# Side-chain changes in a minibinder against a DUF4262 domain-containing protein

Target, a DUF4262 domain-containing protein from Pseudomonadota (possibly one domain of it): MDDYEQNIIDNVRDHGWFCTSVFGSDESDPSFSYSVGFTETLSAPEFIIFGLDTRLMHSMLWEVFRQIRDGKTIGDGERWSNLIEGFDCISRPVHSTNVIREYLNSAIWFWGDPVKKGMILLAYQLFWPGAKDGLYPWEPGSNELVCELQPILYLPNRALN

Starting minibinder, 63 residues: FKLKRPEDLTDEEAEAAALRIYREWVRSGDGMTIEELLEFAKGQSRRLYDALKRVYEREERKR

The site spans helices, strands and loops of the target. At the start, the binder's N-terminal loop lies against target Asp2, Tyr4, Glu5 and Phe32. Its first helix covers target Phe23 and reaches Ser31, Asp53, Thr54 and Arg55. Its second helix meets target Thr54, Arg55 and His58, and hydrogen-bonds to Asn7, Cys19 and Ser21.

All structures and outcomes here come from computation, not from experiment. Each step changes the binder and is compared with the running best, initially the starting design.

## D30Q + L37Y + F40T

These changes are predicted to diminish binding sharply. Binder loop residue Asp30 had formed a salt bridge with target Arg55, while in the second helix Leu37 grazed Arg55 and Phe40 rested on target Thr54, Arg55 and His58. The variant has no reliable placement, but losing both a charge and a broad ring around one arginine is a plausible cause. The starting design stays.

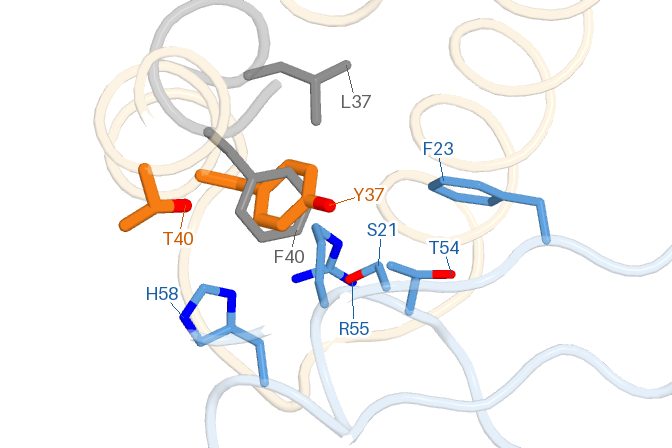
F40T and L37Y near target Thr54, Arg55 and His58, with old side chains in gray, new ones in orange and target residues in blue. These views use one predicted model apiece and draw its polar contacts as dashes; the text goes by what most predictions agree on, which may be fewer bonds.

## F1W + D30L

Predicted binding falls steeply with this pair, and it is dropped. The binder's terminal Phe1 had only brushed target Arg101, and leucine cannot replace Asp30's salt bridge to target Arg55. That lost charge may matter, but without a dependable model of the complex, the bulkier Trp1 cannot be excluded.

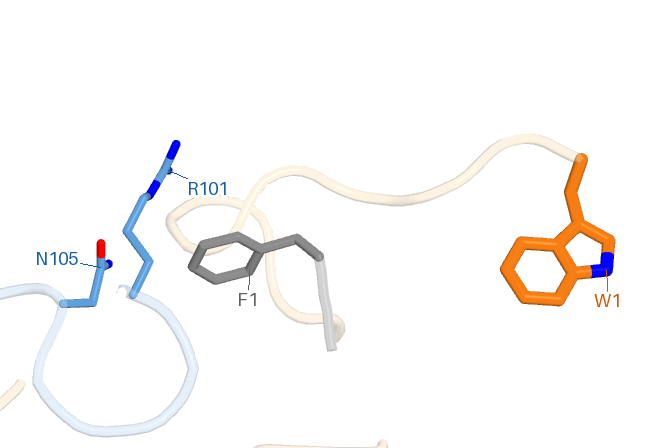
F1W near target Arg101 and Asn105, with the variant laid onto the earlier design's pose.

## K2V + P6G + F40Y

The trio is predicted to diminish binding greatly and is not kept. Binder Lys2 had no lasting contact, Pro6 lay against target Tyr4, and Phe40 covered target Thr54, Arg55 and His58. Glycine may loosen the loop, and tyrosine's hydroxyl may fit poorly, but the variant's position is too uncertain to tell.

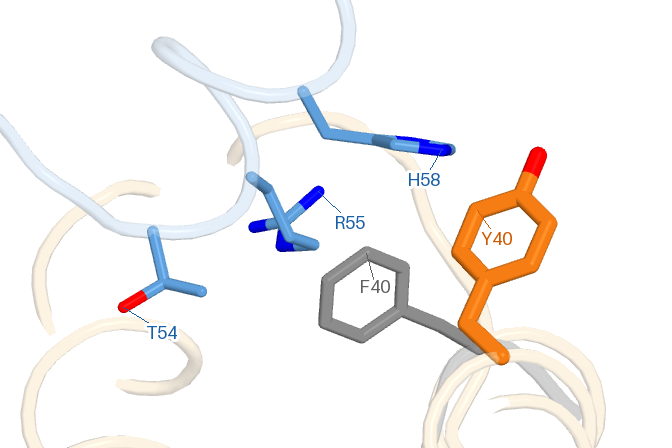
F40Y near target Thr54, Arg55 and His58, superposed on the earlier design's pose.

## R20K + E24R

A large loss of binding is predicted, leaving the running best unchanged. In the binder's first helix, Arg20 had hydrogen-bonded to target Ser31. Glu24 had sat against target Asp53, despite their shared charge, and hydrogen-bonded to the backbone of target Thr54. Arginine looks like a better partner for Asp53, yet no convincing complex forms, perhaps because it cannot accept that backbone bond.

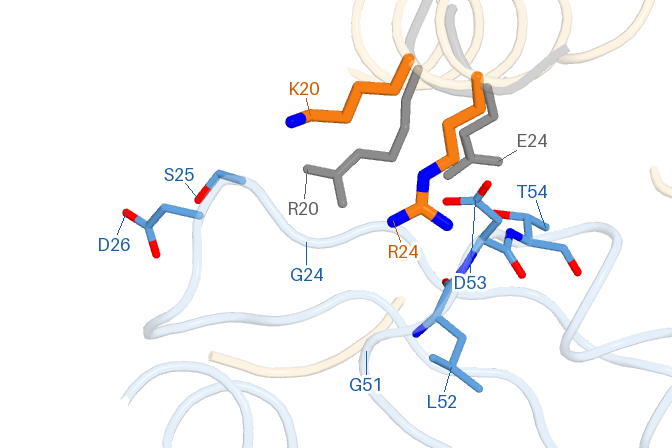
E24R and R20K near target Leu52, Asp53 and Thr54, overlaid on the earlier design's pose.

## A16R + F40W

Together these are predicted to boost binding greatly, and they make the new running best. Binder Trp40 still lies on target Thr54 and Arg55, and now hydrogen-bonds to target His58, which Phe40 could only lean on. Tryptophan suits such a spot by combining a broad face with a ring NH.

Binder Arg16, in the first helix, merely grazes target Ser25, and binder Gln44 loses its bond to the backbone of target Ser21. The contacts point toward Trp40, though it is not tested alone.

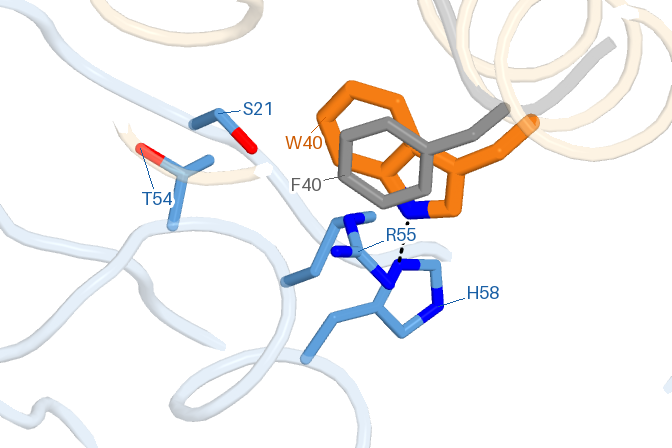
F40W beside target Ser21, Thr54, Arg55 and His58.

## R5K + A17L

This pair is predicted to diminish binding severely and is set aside. Binder Arg5 had formed salt bridges with target Asp2 and Glu5 while lying on Tyr4. Lysine keeps the charge but lacks the flat, multi-donor guanidinium group. Binder Ala17 sat against target Phe23, where leucine may be too large. Neither explanation can be checked, as the variant has no settled position.

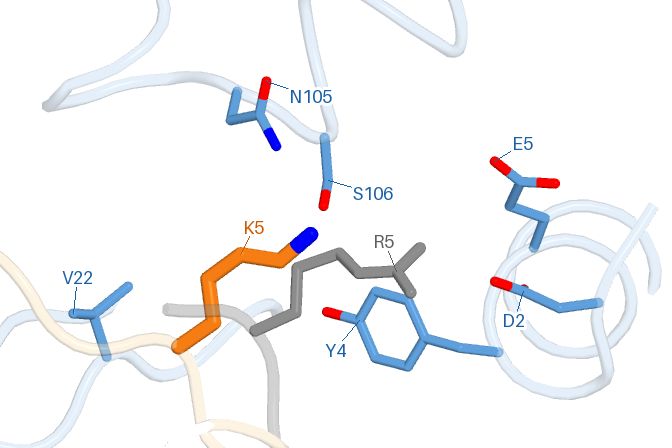
R5K near target Asp2, Tyr4 and Glu5.

## P6I + R16K + M32E

Binding is predicted to drop heavily, so none of these is carried forward. Binder Pro6 had rested on target Tyr4, Arg16 had skimmed target Ser25, and loop residue Met32 had lain along target Arg55. No trustworthy complex emerges. As with P6G, removing proline's ring may cost the N-terminal loop its shape.

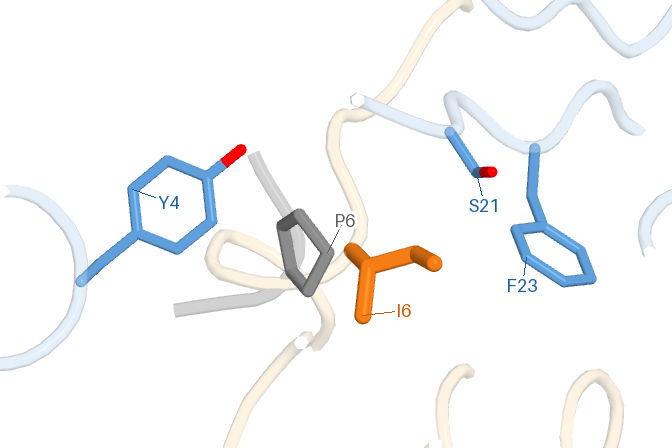
P6I near target Tyr4, Ser21 and Phe23.

## L3Y + S28A + M32E

This combination is predicted to boost binding and becomes the running best. Binder Leu3 had touched target Val22, Phe32 and Glu102. Tyr3 keeps Val22 and Phe32 and adds a hydrogen bond to target Asp29, as suits a ring with a polar tip. Binder Phe1 also settles against target Arg101.

Around target Arg55, binder Glu32 gains a salt bridge, while Asp30 loses its own and Ala28 gives up serine's hydrogen bond. Binder Glu24 loses a bond to target Thr54 but retains the one to its backbone. Since M32E is tolerated here, the previous failure more likely involves P6I or R16K.

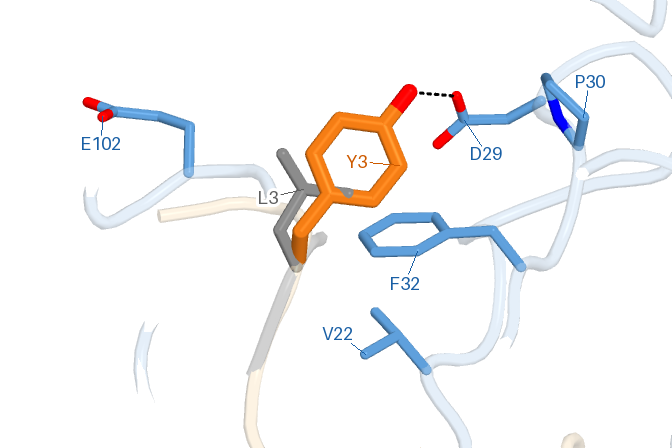
L3Y among target Val22, Asp29, Phe32 and Glu102.

## F1I + E24D

These changes are predicted to diminish binding markedly and are discarded. Binder Ile1 loses the hold Phe1 had on target Arg101 and Glu102. Binder Asp24 remains against the like-charged target Asp53 but no longer bonds to the Thr54 backbone. The shorter acid seems to keep the repulsion without the reach that compensated for it.

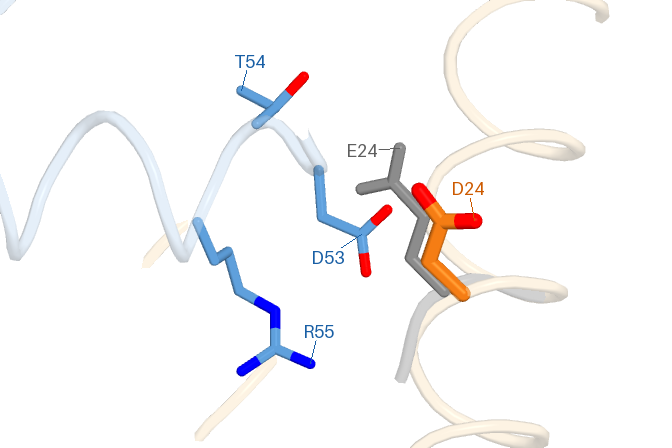
E24D beside target Asp53, Thr54 and Arg55.

## F1Q + E32Q + L48V

Predicted binding gets a boost, and all three pass into the running best. Binder Gln32 replaces the salt bridge to target Arg55 with a hydrogen bond and close packing, and binder Asp30 regains its salt bridge there. A neutral amide may let both residues share the arginine without competing.

Elsewhere the interface thins. Binder Gln1 only brushes target Arg101, Glu102 and Asn105, Val48 in the third helix draws back from target Phe23, and Leu37 stops packing on Arg55. No single change can be credited.

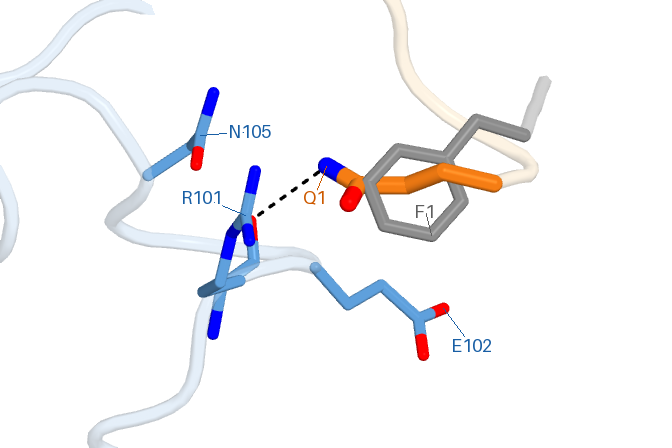
F1Q near target Arg101, Glu102 and Asn105.

## R5W + E7L + V48L

A steep decline in binding is predicted, and the running best stands. Binder Trp5 cannot form Arg5's salt bridges with target Asp2 and Glu5, and Leu7 replaces a glutamate that lay on target Tyr4. The variant cannot be placed with confidence. Binder Leu48 served in earlier running bests, so the loop changes are the likelier cause.

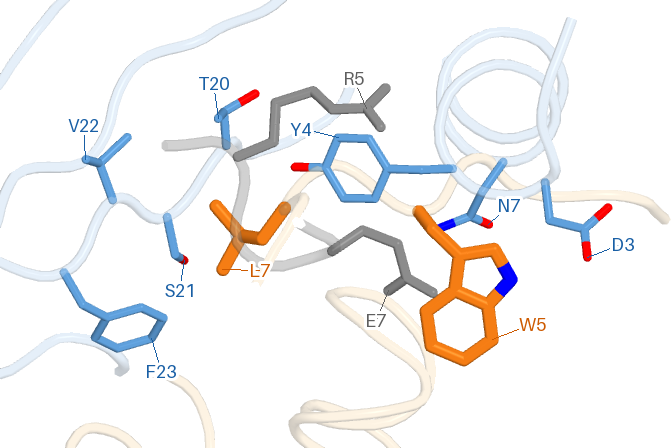
R5W and E7L near target Tyr4, Asn7 and Val22, with the variant laid onto the earlier design's pose.

## R5K + L9R + E24Q

The set is predicted to diminish binding drastically and is rejected. It again removes binder Arg5 from target Asp2 and Glu5, and puts a charge where loop residue Leu9 skimmed target Phe23. Binder Gln24 would relieve the repulsion with target Asp53, but an amide accepts hydrogen bonds less strongly than a carboxylate. With no credible complex, these effects cannot be separated.

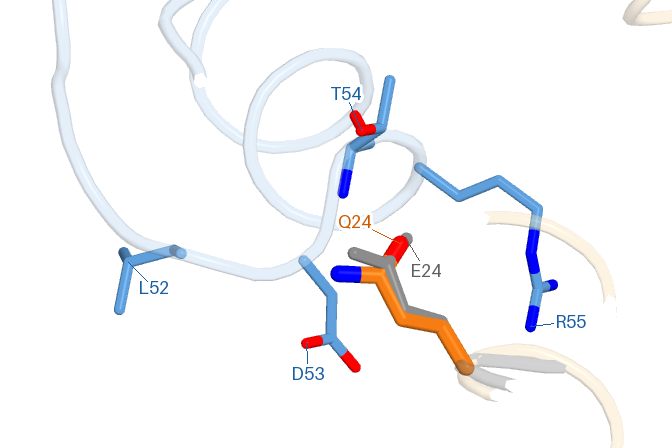
E24Q near target Asp53, Thr54 and Arg55, superposed on the earlier design's pose.

## Y3E + E24L + A28L

Here predicted binding falls far below the running best, which stays. Binder Tyr3 had been nestled among target Val22, Phe32, Glu102 and Tyr103, probably a poor setting for an acid. Binder Leu24 cannot bond to the target Thr54 backbone, and Leu28 adds bulk where alanine just reached target Arg55. The variant finds no consistent placement.

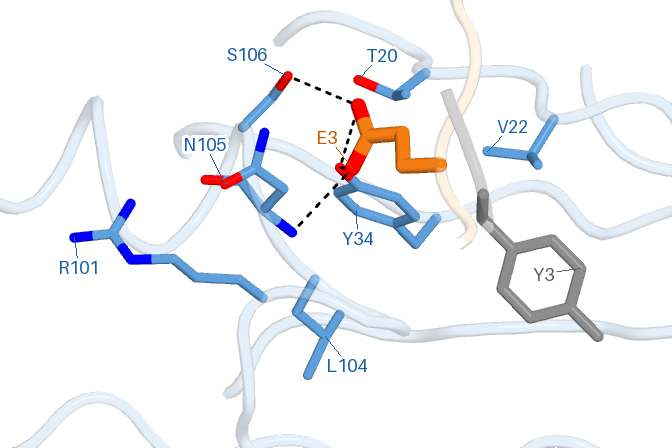
Y3E near target Val22, Arg101 and Asn105.

## Y3V + W25Y

These smaller side chains are predicted to diminish binding and are not adopted. Binder Val3 touches only target Glu102, leaving Val22, Phe32 and Tyr103. In the first helix, Tyr25 grazes target Arg55, on which Trp25 had rested. Binder Asp30's salt bridge and Gln32's packing there also go, although Leu37 moves back in. Both positions appear to benefit from a large ring.

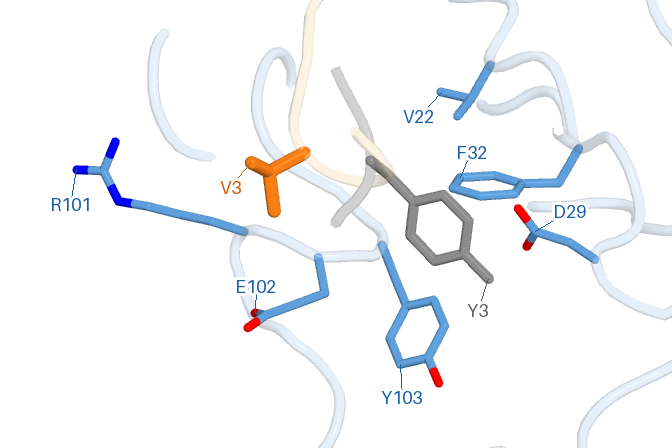
Y3V with target Val22, Phe32, Glu102 and Tyr103.

## R20N + E24K

The pair is predicted to diminish binding strongly and is left behind. Binder Asn20 may be too short for Arg20's bond to target Ser31, and Lys24 cannot accept a bond from the target Thr54 backbone. As with R20K + E24R, a positive charge beside target Asp53 yields no reliable complex, though position 20 changes both times.

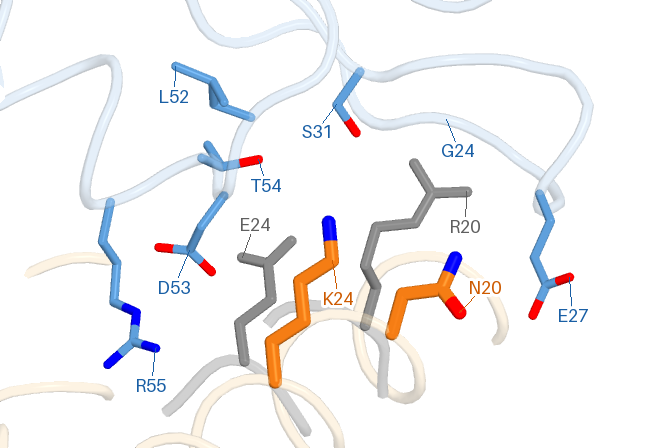
E24K and R20N near target Ser31, Asp53 and Thr54.

## Q1L + R27V

Predicted binding is essentially unchanged, so the running best is retained. Binder Leu1 packs against target Arg101 and Asn105, which glutamine only brushed. Val27, in the first helix, gives up arginine's salt bridge to target Asp53. Binder Lys2 also loses a salt bridge to target Asp29, and Tyr3 leaves target Tyr103. The gains may offset the losses, or these contacts may matter little.

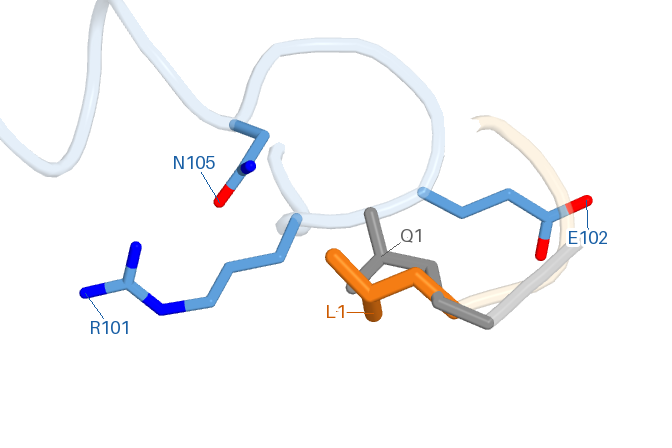
Q1L beside target Arg101, Glu102 and Asn105.

## L9A + R16S + Q32M

This step is predicted to diminish binding and is not kept. Binder Met32 still lies along target Arg55 but lacks glutamine's hydrogen bond. Ala9 loses a light touch on target Phe23, and position 16 has no lasting contact before or after.

Binder Tyr3 shifts from target Val22 and Phe32 to Arg101, and Lys2 parts from target Asp29. New hydrogen bonds, from binder Glu24 to target Thr54 and binder Gln44 to target His58, apparently do not compensate.

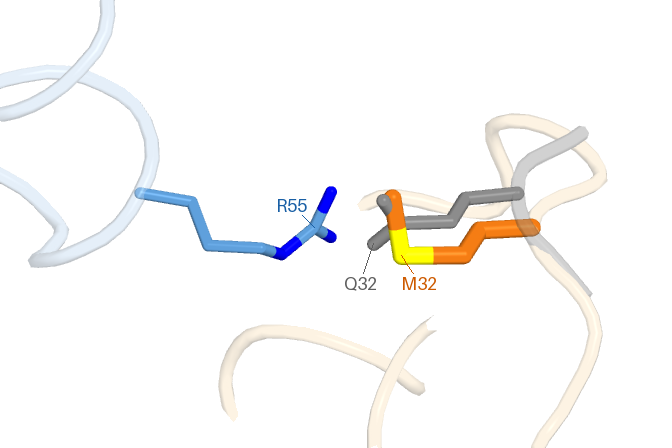
Q32M beside target Arg55.

## E7L + R27A

A large drop in binding is predicted, and the running best holds. Binder Leu7 rests on target Tyr4 as glutamate did, while Ala27 loses the salt bridge to target Asp53. Binder Tyr3 slips off target Tyr103, and Pro6 off target Phe23. R27V lost the same bridge without a net penalty, so E7L is suspect, but the contacts do not explain so large a fall.

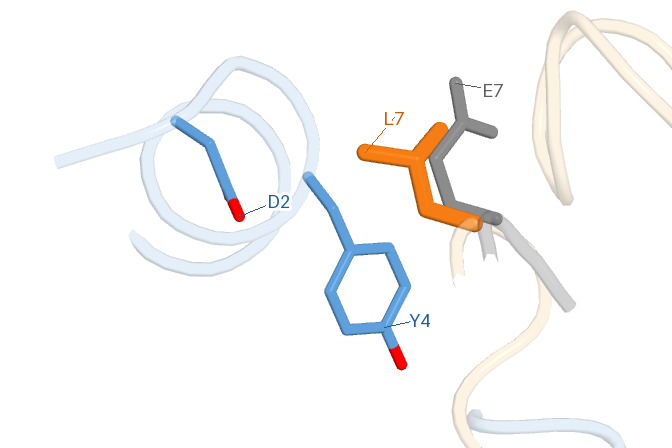
E7L near target Asp2 and Tyr4.

## Q1N + K2L + R20P

These changes are predicted to diminish binding sharply and are dropped. Binder Asn1 shortens a side chain that only skimmed the target, and Leu2 cannot pair with target Asp29. Pro20 removes the side chain that bonded to target Ser31 and probably distorts the binder's first helix. No dependable complex is available to confirm this.

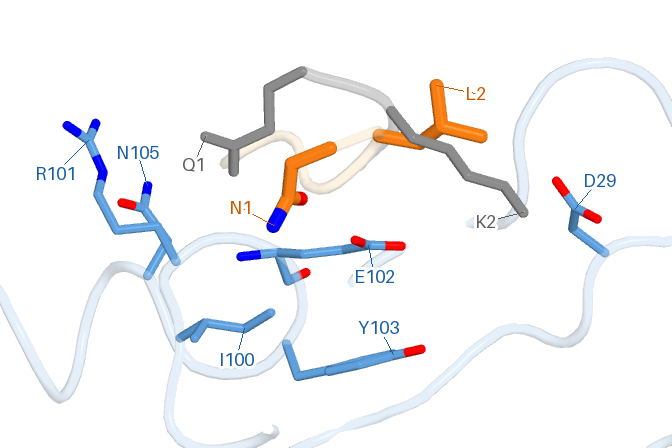
Q1N and K2L near target Asp29, Arg101 and Glu102, overlaid on the earlier design's pose.

## The best design

The best design is the one reached with F1Q + E32Q + L48V: QKYKRPEDLTDEEAERAALRIYREWVRAGDGQTIEELLEWAKGQSRRVYDALKRVYEREERKR

Relative to the start, it carries F1Q + L3Y + A16R + S28A + M32Q + F40W + L48V. Together these are predicted to boost binding greatly, and the interface is modelled with confidence.

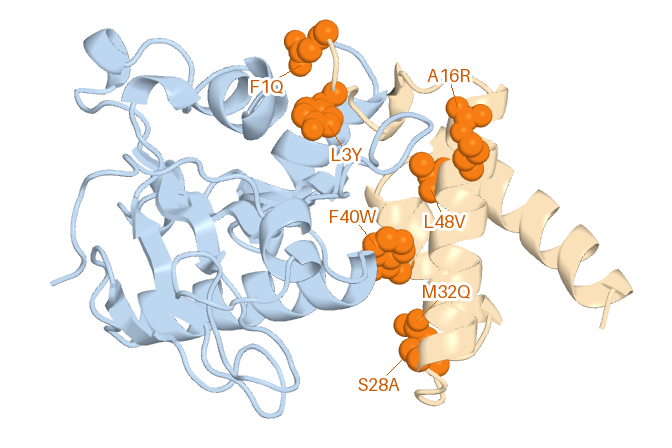
The whole final complex, with the target in pale blue, the binder in pale orange and side chains that differ from the start as orange spheres.

## What this target wants from a binder

Every step combines changes, so preferences at single positions are inferences. The predictions favor surrounding target Arg55 with binder Trp25 and Trp40 for packing, Asp30 for charge and Gln32 for hydrogen bonding. Trp40 also bonds to target His58.

In the binder's N-terminal loop, they favor a large aromatic such as Tyr3 against target Val22 and Phe32, Arg5 for target Asp2 and Glu5, and Pro6 and Glu7 on target Tyr4. Binder position 1 accepts glutamine or leucine.

In the binder's first helix, they favor Arg20 for target Ser31 and Glu24 for the target Thr54 backbone, with Ala17 and Ile21 covering target Phe23. Binder Gly43 and Gln44 hydrogen-bond to target Asn7, Cys19 and Ser21, but are never varied.

The predictions argue against shrinking the rings at binder positions 3, 25 and 40, removing Asp30's charge, or replacing Arg5, Pro6 or Arg20. They also caution against swapping out binder Glu24 just because it sits beside target Asp53: every variant that does so is predicted to bind far more weakly.